# Side-chain variants of a minibinder against an Asp23/Gls24 family protein

The target is an Asp23/Gls24 family envelope stress response protein from Pseudonocardiaceae.

Target sequence: MTTALPALVDRGRTTVADRVVSRVAQAAAAEDQDVVSAKTNARVNGTTTALEVRVGLRYPAPVGTATERLRGHLIERVEHLTGMSVSQVDISVTALTTDRKEHRRVQ

Starting binder sequence: MVTFEVFADGGDLVLRHELWIRGDEEPLVIQYRYEGLRAAARSEEQVREYMRAIRAKGRAQMPHMLEIHDFAEAAE

Backbone model:
Amino acid sequence: MTTALPALVDRGRTTVADRVVSRVAQAAAAEDQDVVSAKTNARVNGTTTALEVRVGLRYPAPVGTATERLRGHLIERVEHLTGMSVSQVDISVTALTTDRKEHRRVQ
Amino acid sequence: MVTFEVFADGGDLVLRHELWIRGDEEPLVIQYRYEGLRAAARSEEQVREYMRAIRAKGRAQMPHMLEIHDFAEAAE
Repeated sequence: MTTALPALVDRGRTTVADRVVSRVAQAAAAEDQDVVSAKTNARVNGTTTALEVRVGLRYPAPVGTATERLRGHLIERVEHLTGMSVSQVDISVTALTTDRKEHRRVQ
Repeated sequence: MVTFEVFADGGDLVLRHELWIRGDEEPLVIQYRYEGLRAAARSEEQVREYMRAIRAKGRAQMPHMLEIHDFAEAAE
């Protein structure tokens, strides 16, 4: 039987490792239909985090619109799942390709 | 695999979640540190009460930790 002790138990200081944030961001980027590939890095500083993302987008995605949508999506997912505050998202589009989805077997 | 433990670290009590992604050599870590909570306890009984409550929090957080783990594992 669990008893909710005084507010002291709720006052813990949270630490989320960089790799947690980067893995969540990686998976979030993969949810975007225009994203064919993504590579993420994250830096955590206290309760805030900064993201660096390199993406390949499906041609002919409208690059500006796609990256702004991706930015919002990354912020929403990372903040929701990790509780971190995202201070910065740097997105670099490194490729535009004609086939976003892999076939049944990856080659 | 998602696990947690609660332990003392000097004057602090710590709740540490470890999320093991298949193929990784080390876990993803989410940790809650209760600074000074052990040192502020007035008895060993109170320390045990604090640890019991923190373990209950750890159990209550398991669905969320599983969500993060499963989401992160799907990144491949």

Every structure and every effect on binding described here comes from computation, not experiment.

## 1. A72I

The first variant enlarges Ala72, a residue of the binder's helix that only grazes target Arg23. With A72I, the binder is predicted to outperform the starting sequence. Ile72 rests against target Arg23 and Val24, probably covering nonpolar surface that a methyl group cannot reach. This variant becomes the parent sequence, to which further swaps are applied.

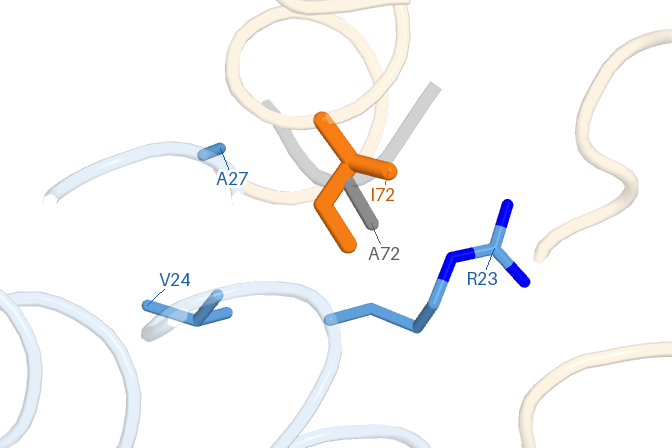
A72I beside target Arg23, Val24 and Ala27, with the old side chain in gray, the new one in orange and target residues in blue. These views use one predicted model apiece and draw its polar contacts as dashes; only those that persist from model to model count as bonds in the text.

## 2. E35Q

Glu35, in a binder loop, forms a salt bridge with target Arg13. The predicted outcome for E35Q, relative to the parent sequence, is a wash. Gln35 hydrogen-bonds to the same arginine, which suggests that a neutral polar partner is sufficient. The parent sequence keeps Glu35.

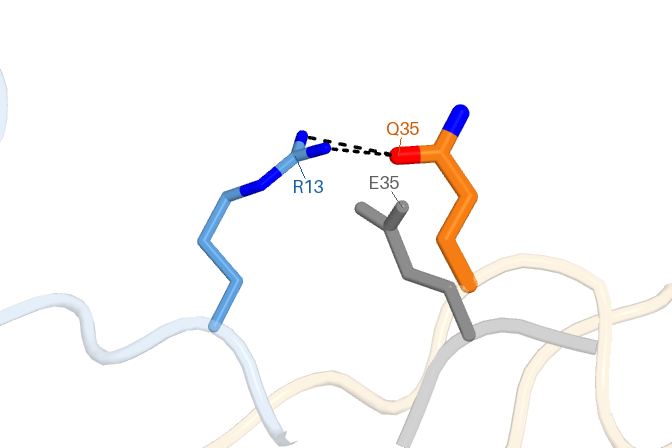
E35Q with target Arg13.

## 3. I30K and A75L

Binder Ile30, on the third strand, lies against target Val16 and Val20, while binder Ala75, in the helix, meets target Ala27. Under I30K and A75L together, predicted affinity goes down sharply.

Lys30 retains the Val16 contact but loses Val20, and Leu75 reaches target Glu31 as well as Ala27. Binder Tyr32 also gains contact with target Gly12 and hydrogen bonds to the backbone of Asp10 and Gly12. Placing a charge beside two valines is a likely cost, although the swaps are not tested separately. Both are discarded.

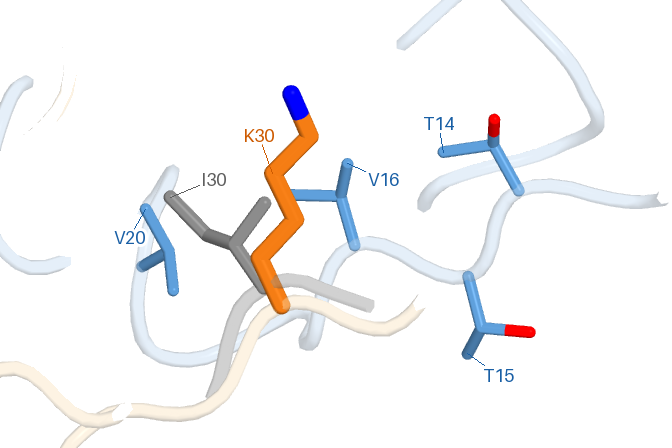
I30K with target Thr14, Thr15, Val16 and Val20.

## 4. A53G

Ala53 of the binder's helix sits against target Leu5. In modelled binding, A53G stands level with the parent sequence. Gly53 keeps only a marginal contact with Leu5, so the methyl group appears to contribute little. Ala53 is retained.

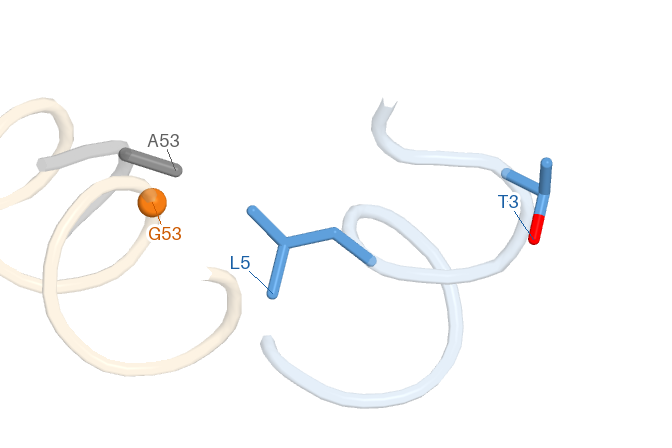
A53G with target Thr3 and Leu5.

## 5. A40M

Ala40 lies in a binder loop and has no persistent contact with the target. With A40M, the binder is expected to perform like the parent sequence. The longer methionine finds no stable partner either, which probably explains the result. The swap is not kept.

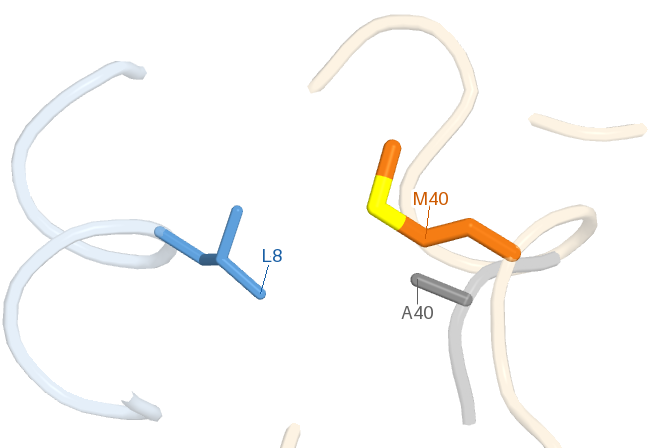
A40M with target Leu8.

## 6. I21M

In the parent sequence, loop residue Ile21 only brushes target Arg23. The computed outcome for I21M is neither a gain nor a loss. Met21 makes the same glancing contact, suggesting that side-chain shape matters little at this edge of the interface. Ile21 stays.

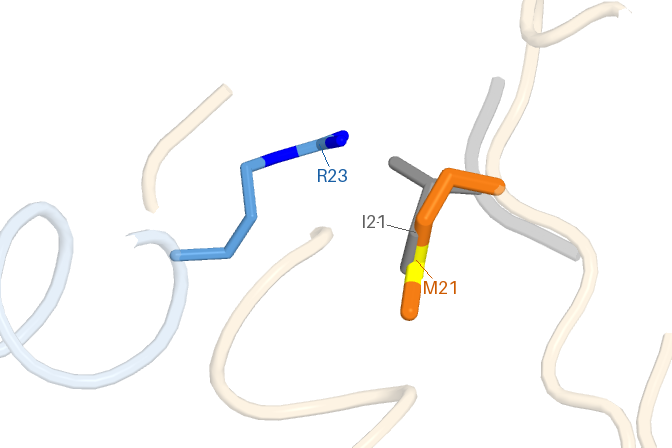
I21M with target Arg23.

## 7. P27E

Binder Pro27, in the loop before the third strand, hydrogen-bonds through its backbone to target Arg19. Under P27E, predicted affinity holds steady. Glu27 preserves the bond, presumably because it needs no particular side chain, and adds no salt bridge. Pro27 is retained.

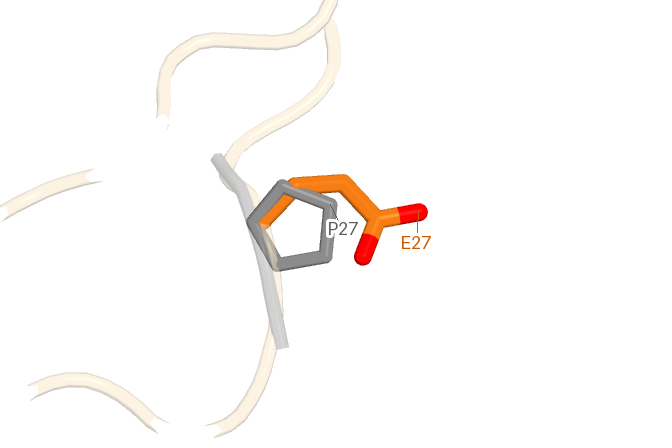
P27E, with no target residue near enough to be drawn.

## 8. A53T

This swap places a branched, polar side chain where binder Ala53 meets target Leu5. A53T matches the parent sequence in predicted binding. Thr53 still contacts Leu5, while binder Tyr34 loses its packing against target Val9. This region seems to absorb small rearrangements, and the parent sequence is unchanged.

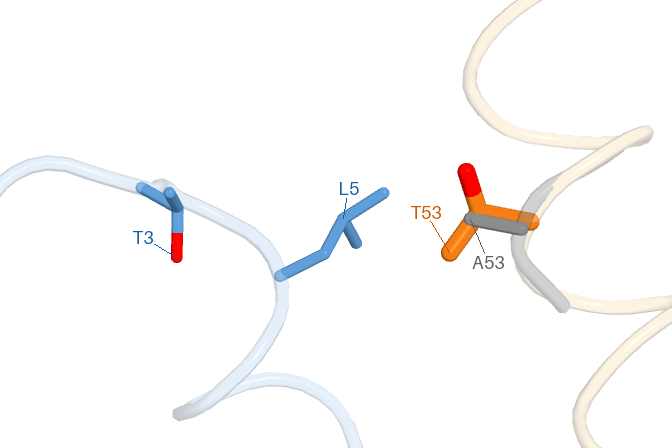
A53T with target Thr3 and Leu5.

## 9. A40G

This variant removes the methyl group of binder Ala40, which has no regular partner on the target. With A40G, the binder is predicted to perform much as the parent sequence does. Gly40 is likewise unengaged, and any added loop flexibility appears inconsequential. Ala40 stays.

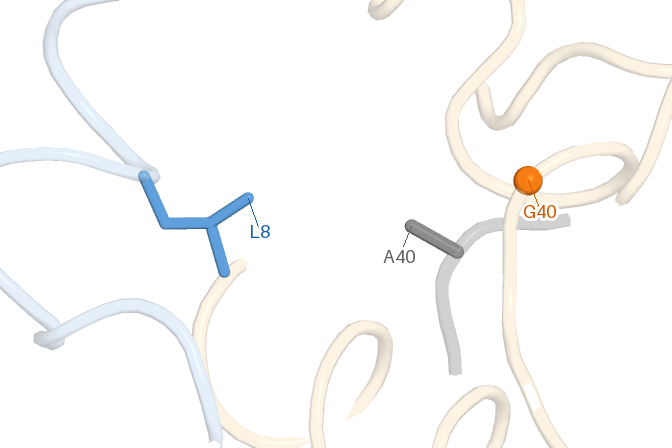
A40G with target Leu8.

## 10. A53L

Here a larger hydrophobic residue replaces binder Ala53 opposite target Leu5. Compared with the parent sequence, the modelled outcome for A53L is a wash. Leu53 contacts Leu5 without acquiring another partner, and is not kept. Since glycine, threonine and leucine all fare like alanine, this position is probably not a tightly fitted pocket.

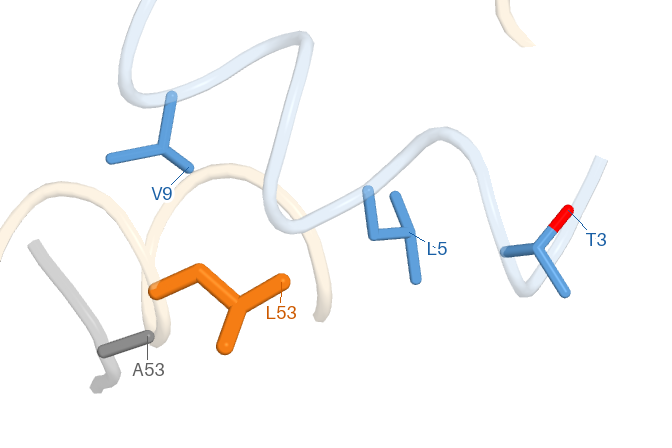
A53L with target Thr3, Leu5 and Val9.

## 11. I30E and I72D

Binder Ile30 contacts target Val16 and Val20 from the strand, and binder Ile72 contacts target Arg23 and Val24 from the helix. Under I30E and I72D, predicted affinity falls steeply.

The variant cannot be placed reliably on the target, so its contacts are unknown. A plausible explanation is that carboxylates are costly to strip of water beside valines, even with Arg23 nearby. The loss cannot be assigned to either swap alone, and neither is carried forward.

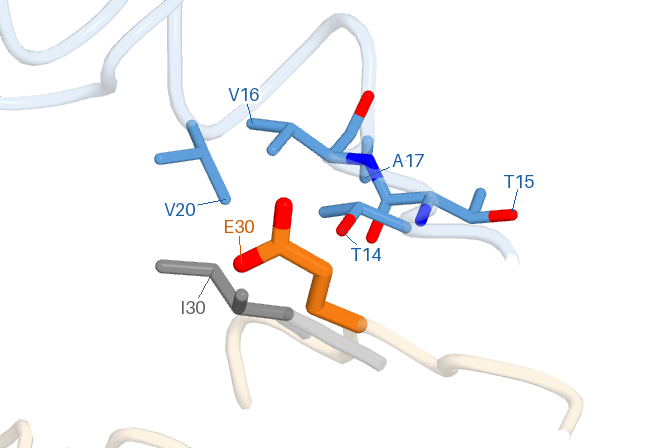
I30E, with the variant overlaid on the parent sequence's pose, beside target Thr14, Thr15, Val16, Ala17 and Val20.

## 12. A40V

Binder Ala40, still without a lasting target contact, is exchanged for a branched residue. A40V stands even with the parent sequence in computed binding. Like methionine and glycine, valine does not engage the target, consistent with a loop position outside the interface. It is not adopted.

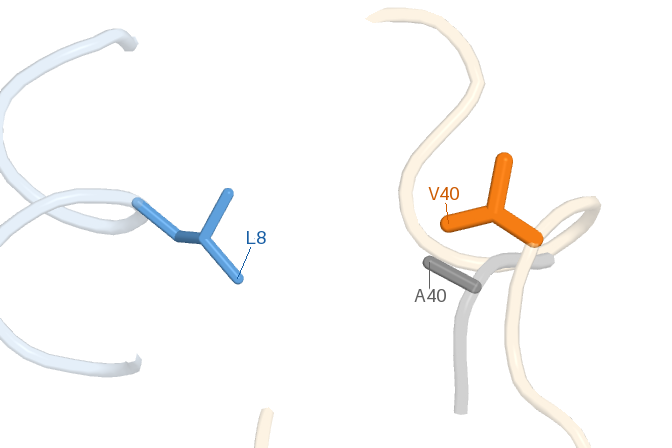
A40V with target Leu8.

## 13. I72V and E76Q

Binder Ile72 lies against target Arg23 and Val24, and the binder's terminal Glu76 forms a salt bridge with that arginine. With I72V and E76Q, the binder is predicted to outperform the parent sequence.

Val72 keeps both contacts, whereas Gln76 only skims Arg23. The contacts do not explain the gain, since a salt bridge disappears and nothing replaces it, and neither swap can be credited alone. Both enter the parent sequence.

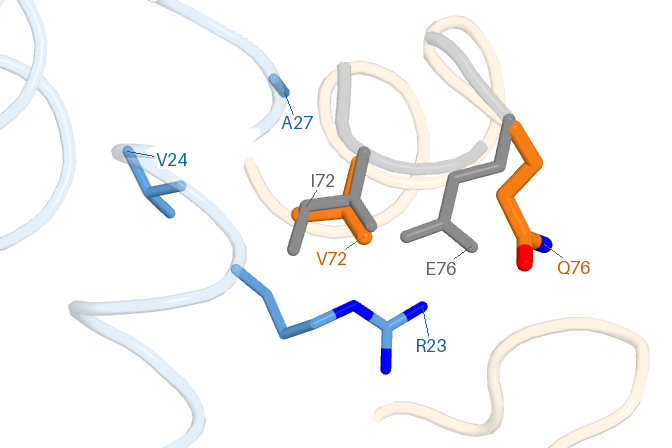
I72V and E76Q with target Arg23, Val24 and Ala27.

## 14. Q31E

Gln31, on the binder's third strand, pairs backbone to backbone with target Thr15. The predicted outcome for Q31E is no appreciable change from the parent sequence. The glutamate makes the same hydrogen bond, probably because strand pairing relies on main-chain atoms. Gln31 is retained.

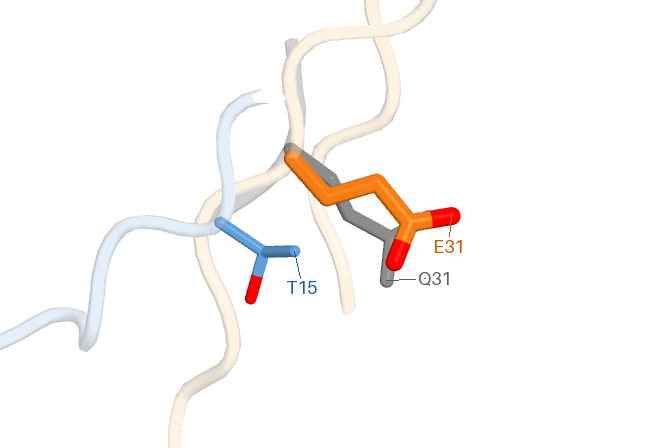
Q31E with target Thr15.

## 15. Y32T

Next along the binder strand, Tyr32 leans on target Thr14. Under Y32T, predicted affinity goes up. Thr32 hydrogen-bonds to Thr14 and fits against target Gly12. A short polar side chain may suit this stretch of the target better than a bulky ring, and threonine is also well suited to strands. The swap joins the parent sequence.

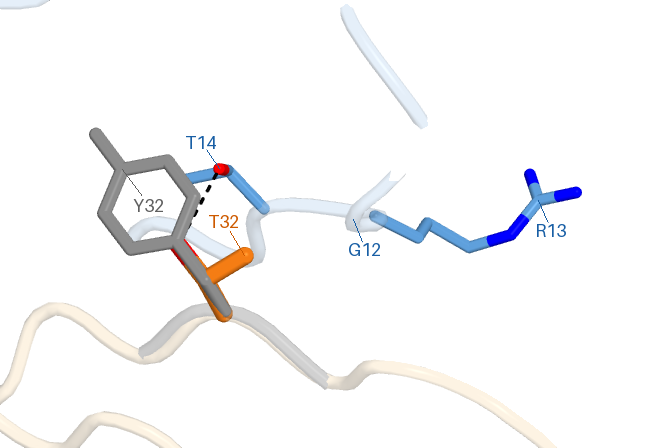
Y32T with target Gly12, Arg13 and Thr14.

## 16. T32N

Binder Thr32 now contacts target Gly12 and hydrogen-bonds to Thr14. T32N equals the parent sequence in modelled binding. Asn32 keeps the Gly12 contact and bonds instead to the backbone of target Arg13. The position therefore seems to favor a compact hydrogen-bonding residue, without requiring threonine specifically. Thr32 stays.

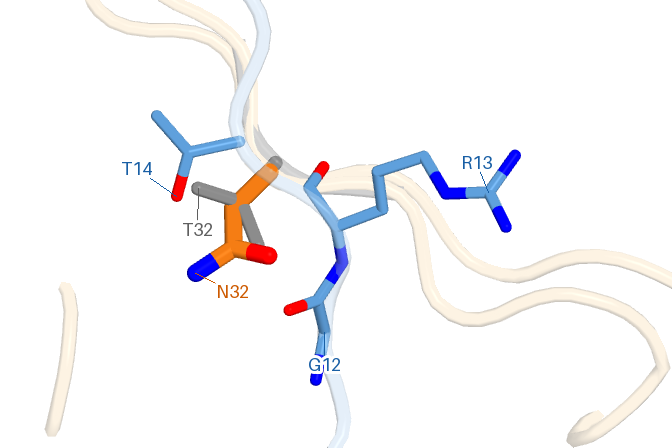
T32N with target Gly12, Arg13 and Thr14.

## 17. I30V and E67Q

Binder Ile30 covers target Val16 and Val20, while Glu67 of the binder's helix rests against target Leu81. With I30V and E67Q, the binder is expected to perform like the parent sequence.

Val30 makes only light contact with target Thr14, Thr15, Val16 and Val20, and Gln67 remains against Leu81. Elsewhere, binder Lys57 gains a salt bridge to target Asp10, and binder His64 loses its packing with Leu81. These changes may offset one another, and valine, unlike lysine or glutamate, keeps position 30 nonpolar. Neither swap is kept.

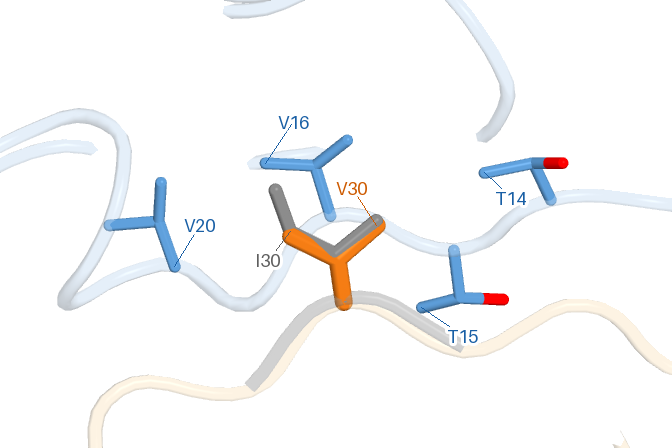
I30V with target Thr14, Thr15, Val16 and Val20.

## 18. Q31E with Thr32 present

Binder Gln31, paired through its backbone with target Thr15, is swapped again, now beside Thr32. Against this parent sequence, the computed outcome for Q31E is a wash. The backbone bond persists, suggesting that the new neighbor leaves this position tolerant of charge. Gln31 remains.

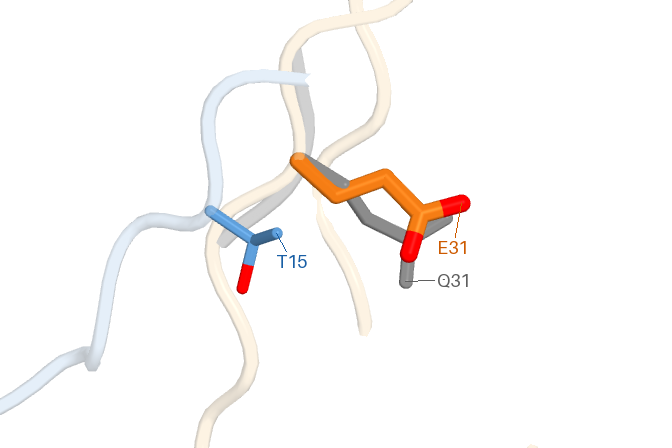
Q31E beside target Thr15.

## 19. R33I and E35P

Binder Arg33, on the third strand, shares a backbone hydrogen bond with target Arg13, which the binder's loop residue Glu35 now scarcely reaches. Under R33I and E35P, predicted affinity holds steady. Ile33 preserves the bond and Pro35 remains peripheral, so the strand pairing seems to need neither charged side chain. The swaps are not adopted.

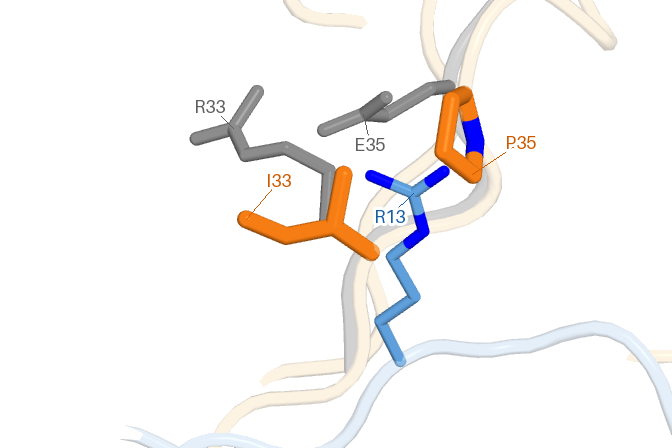
R33I and E35P with target Arg13.

## What the target asks of a binder

The best design overall is variant 15, which differs from the start by Y32T, A72V and E76Q. It is predicted to bind far better than the starting sequence, and its interface is modelled with confidence.

Final binder sequence: MVTFEVFADGGDLVLRHELWIRGDEEPLVIQTRYEGLRAAARSEEQVREYMRAIRAKGRAQMPHMLEIHDFVEAAQ

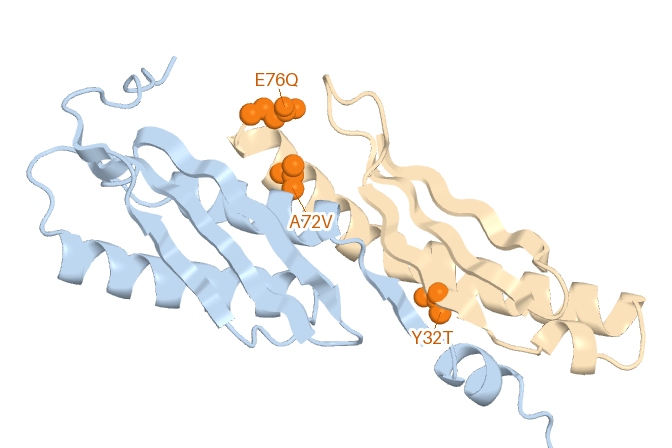
The whole final complex, with the target in pale blue, the binder in pale orange and side chains that differ from the start as orange spheres.

The predictions favor a binder that pairs a strand with the target and flanks it with nonpolar side chains. Binder Val29, Gln31 and Arg33 bond through their backbones to target Ala17, Thr15 and Arg13, while binder Leu28 and Ile30 gather around target Val20. From the helix, binder Phe71 contacts a broad patch including target Val24, Ala27, Ala28 and Leu81, and binder His64, Glu67 and Ile68 also meet Leu81. Binder Asp24 forms salt bridges with target Arg19 and Arg23, and binder Tyr34 engages target Val9, Arg11 and Gly12. Many of these positions are never varied, so their importance is inferred from the structure alone.

Among the binder positions tested, the predictions favor an aliphatic residue at 30, a small hydrogen-bonding residue such as threonine or asparagine at 32, and a branched hydrophobic residue at 72, with the best result coming from Val72 alongside Gln76. Positions 21, 27, 31, 33, 35, 40 and 53 tolerate the swaps tried without benefiting. The predictions argue most strongly against charged side chains facing the target's valines, since both large losses include a charge at binder position 30, though each comes with a second swap.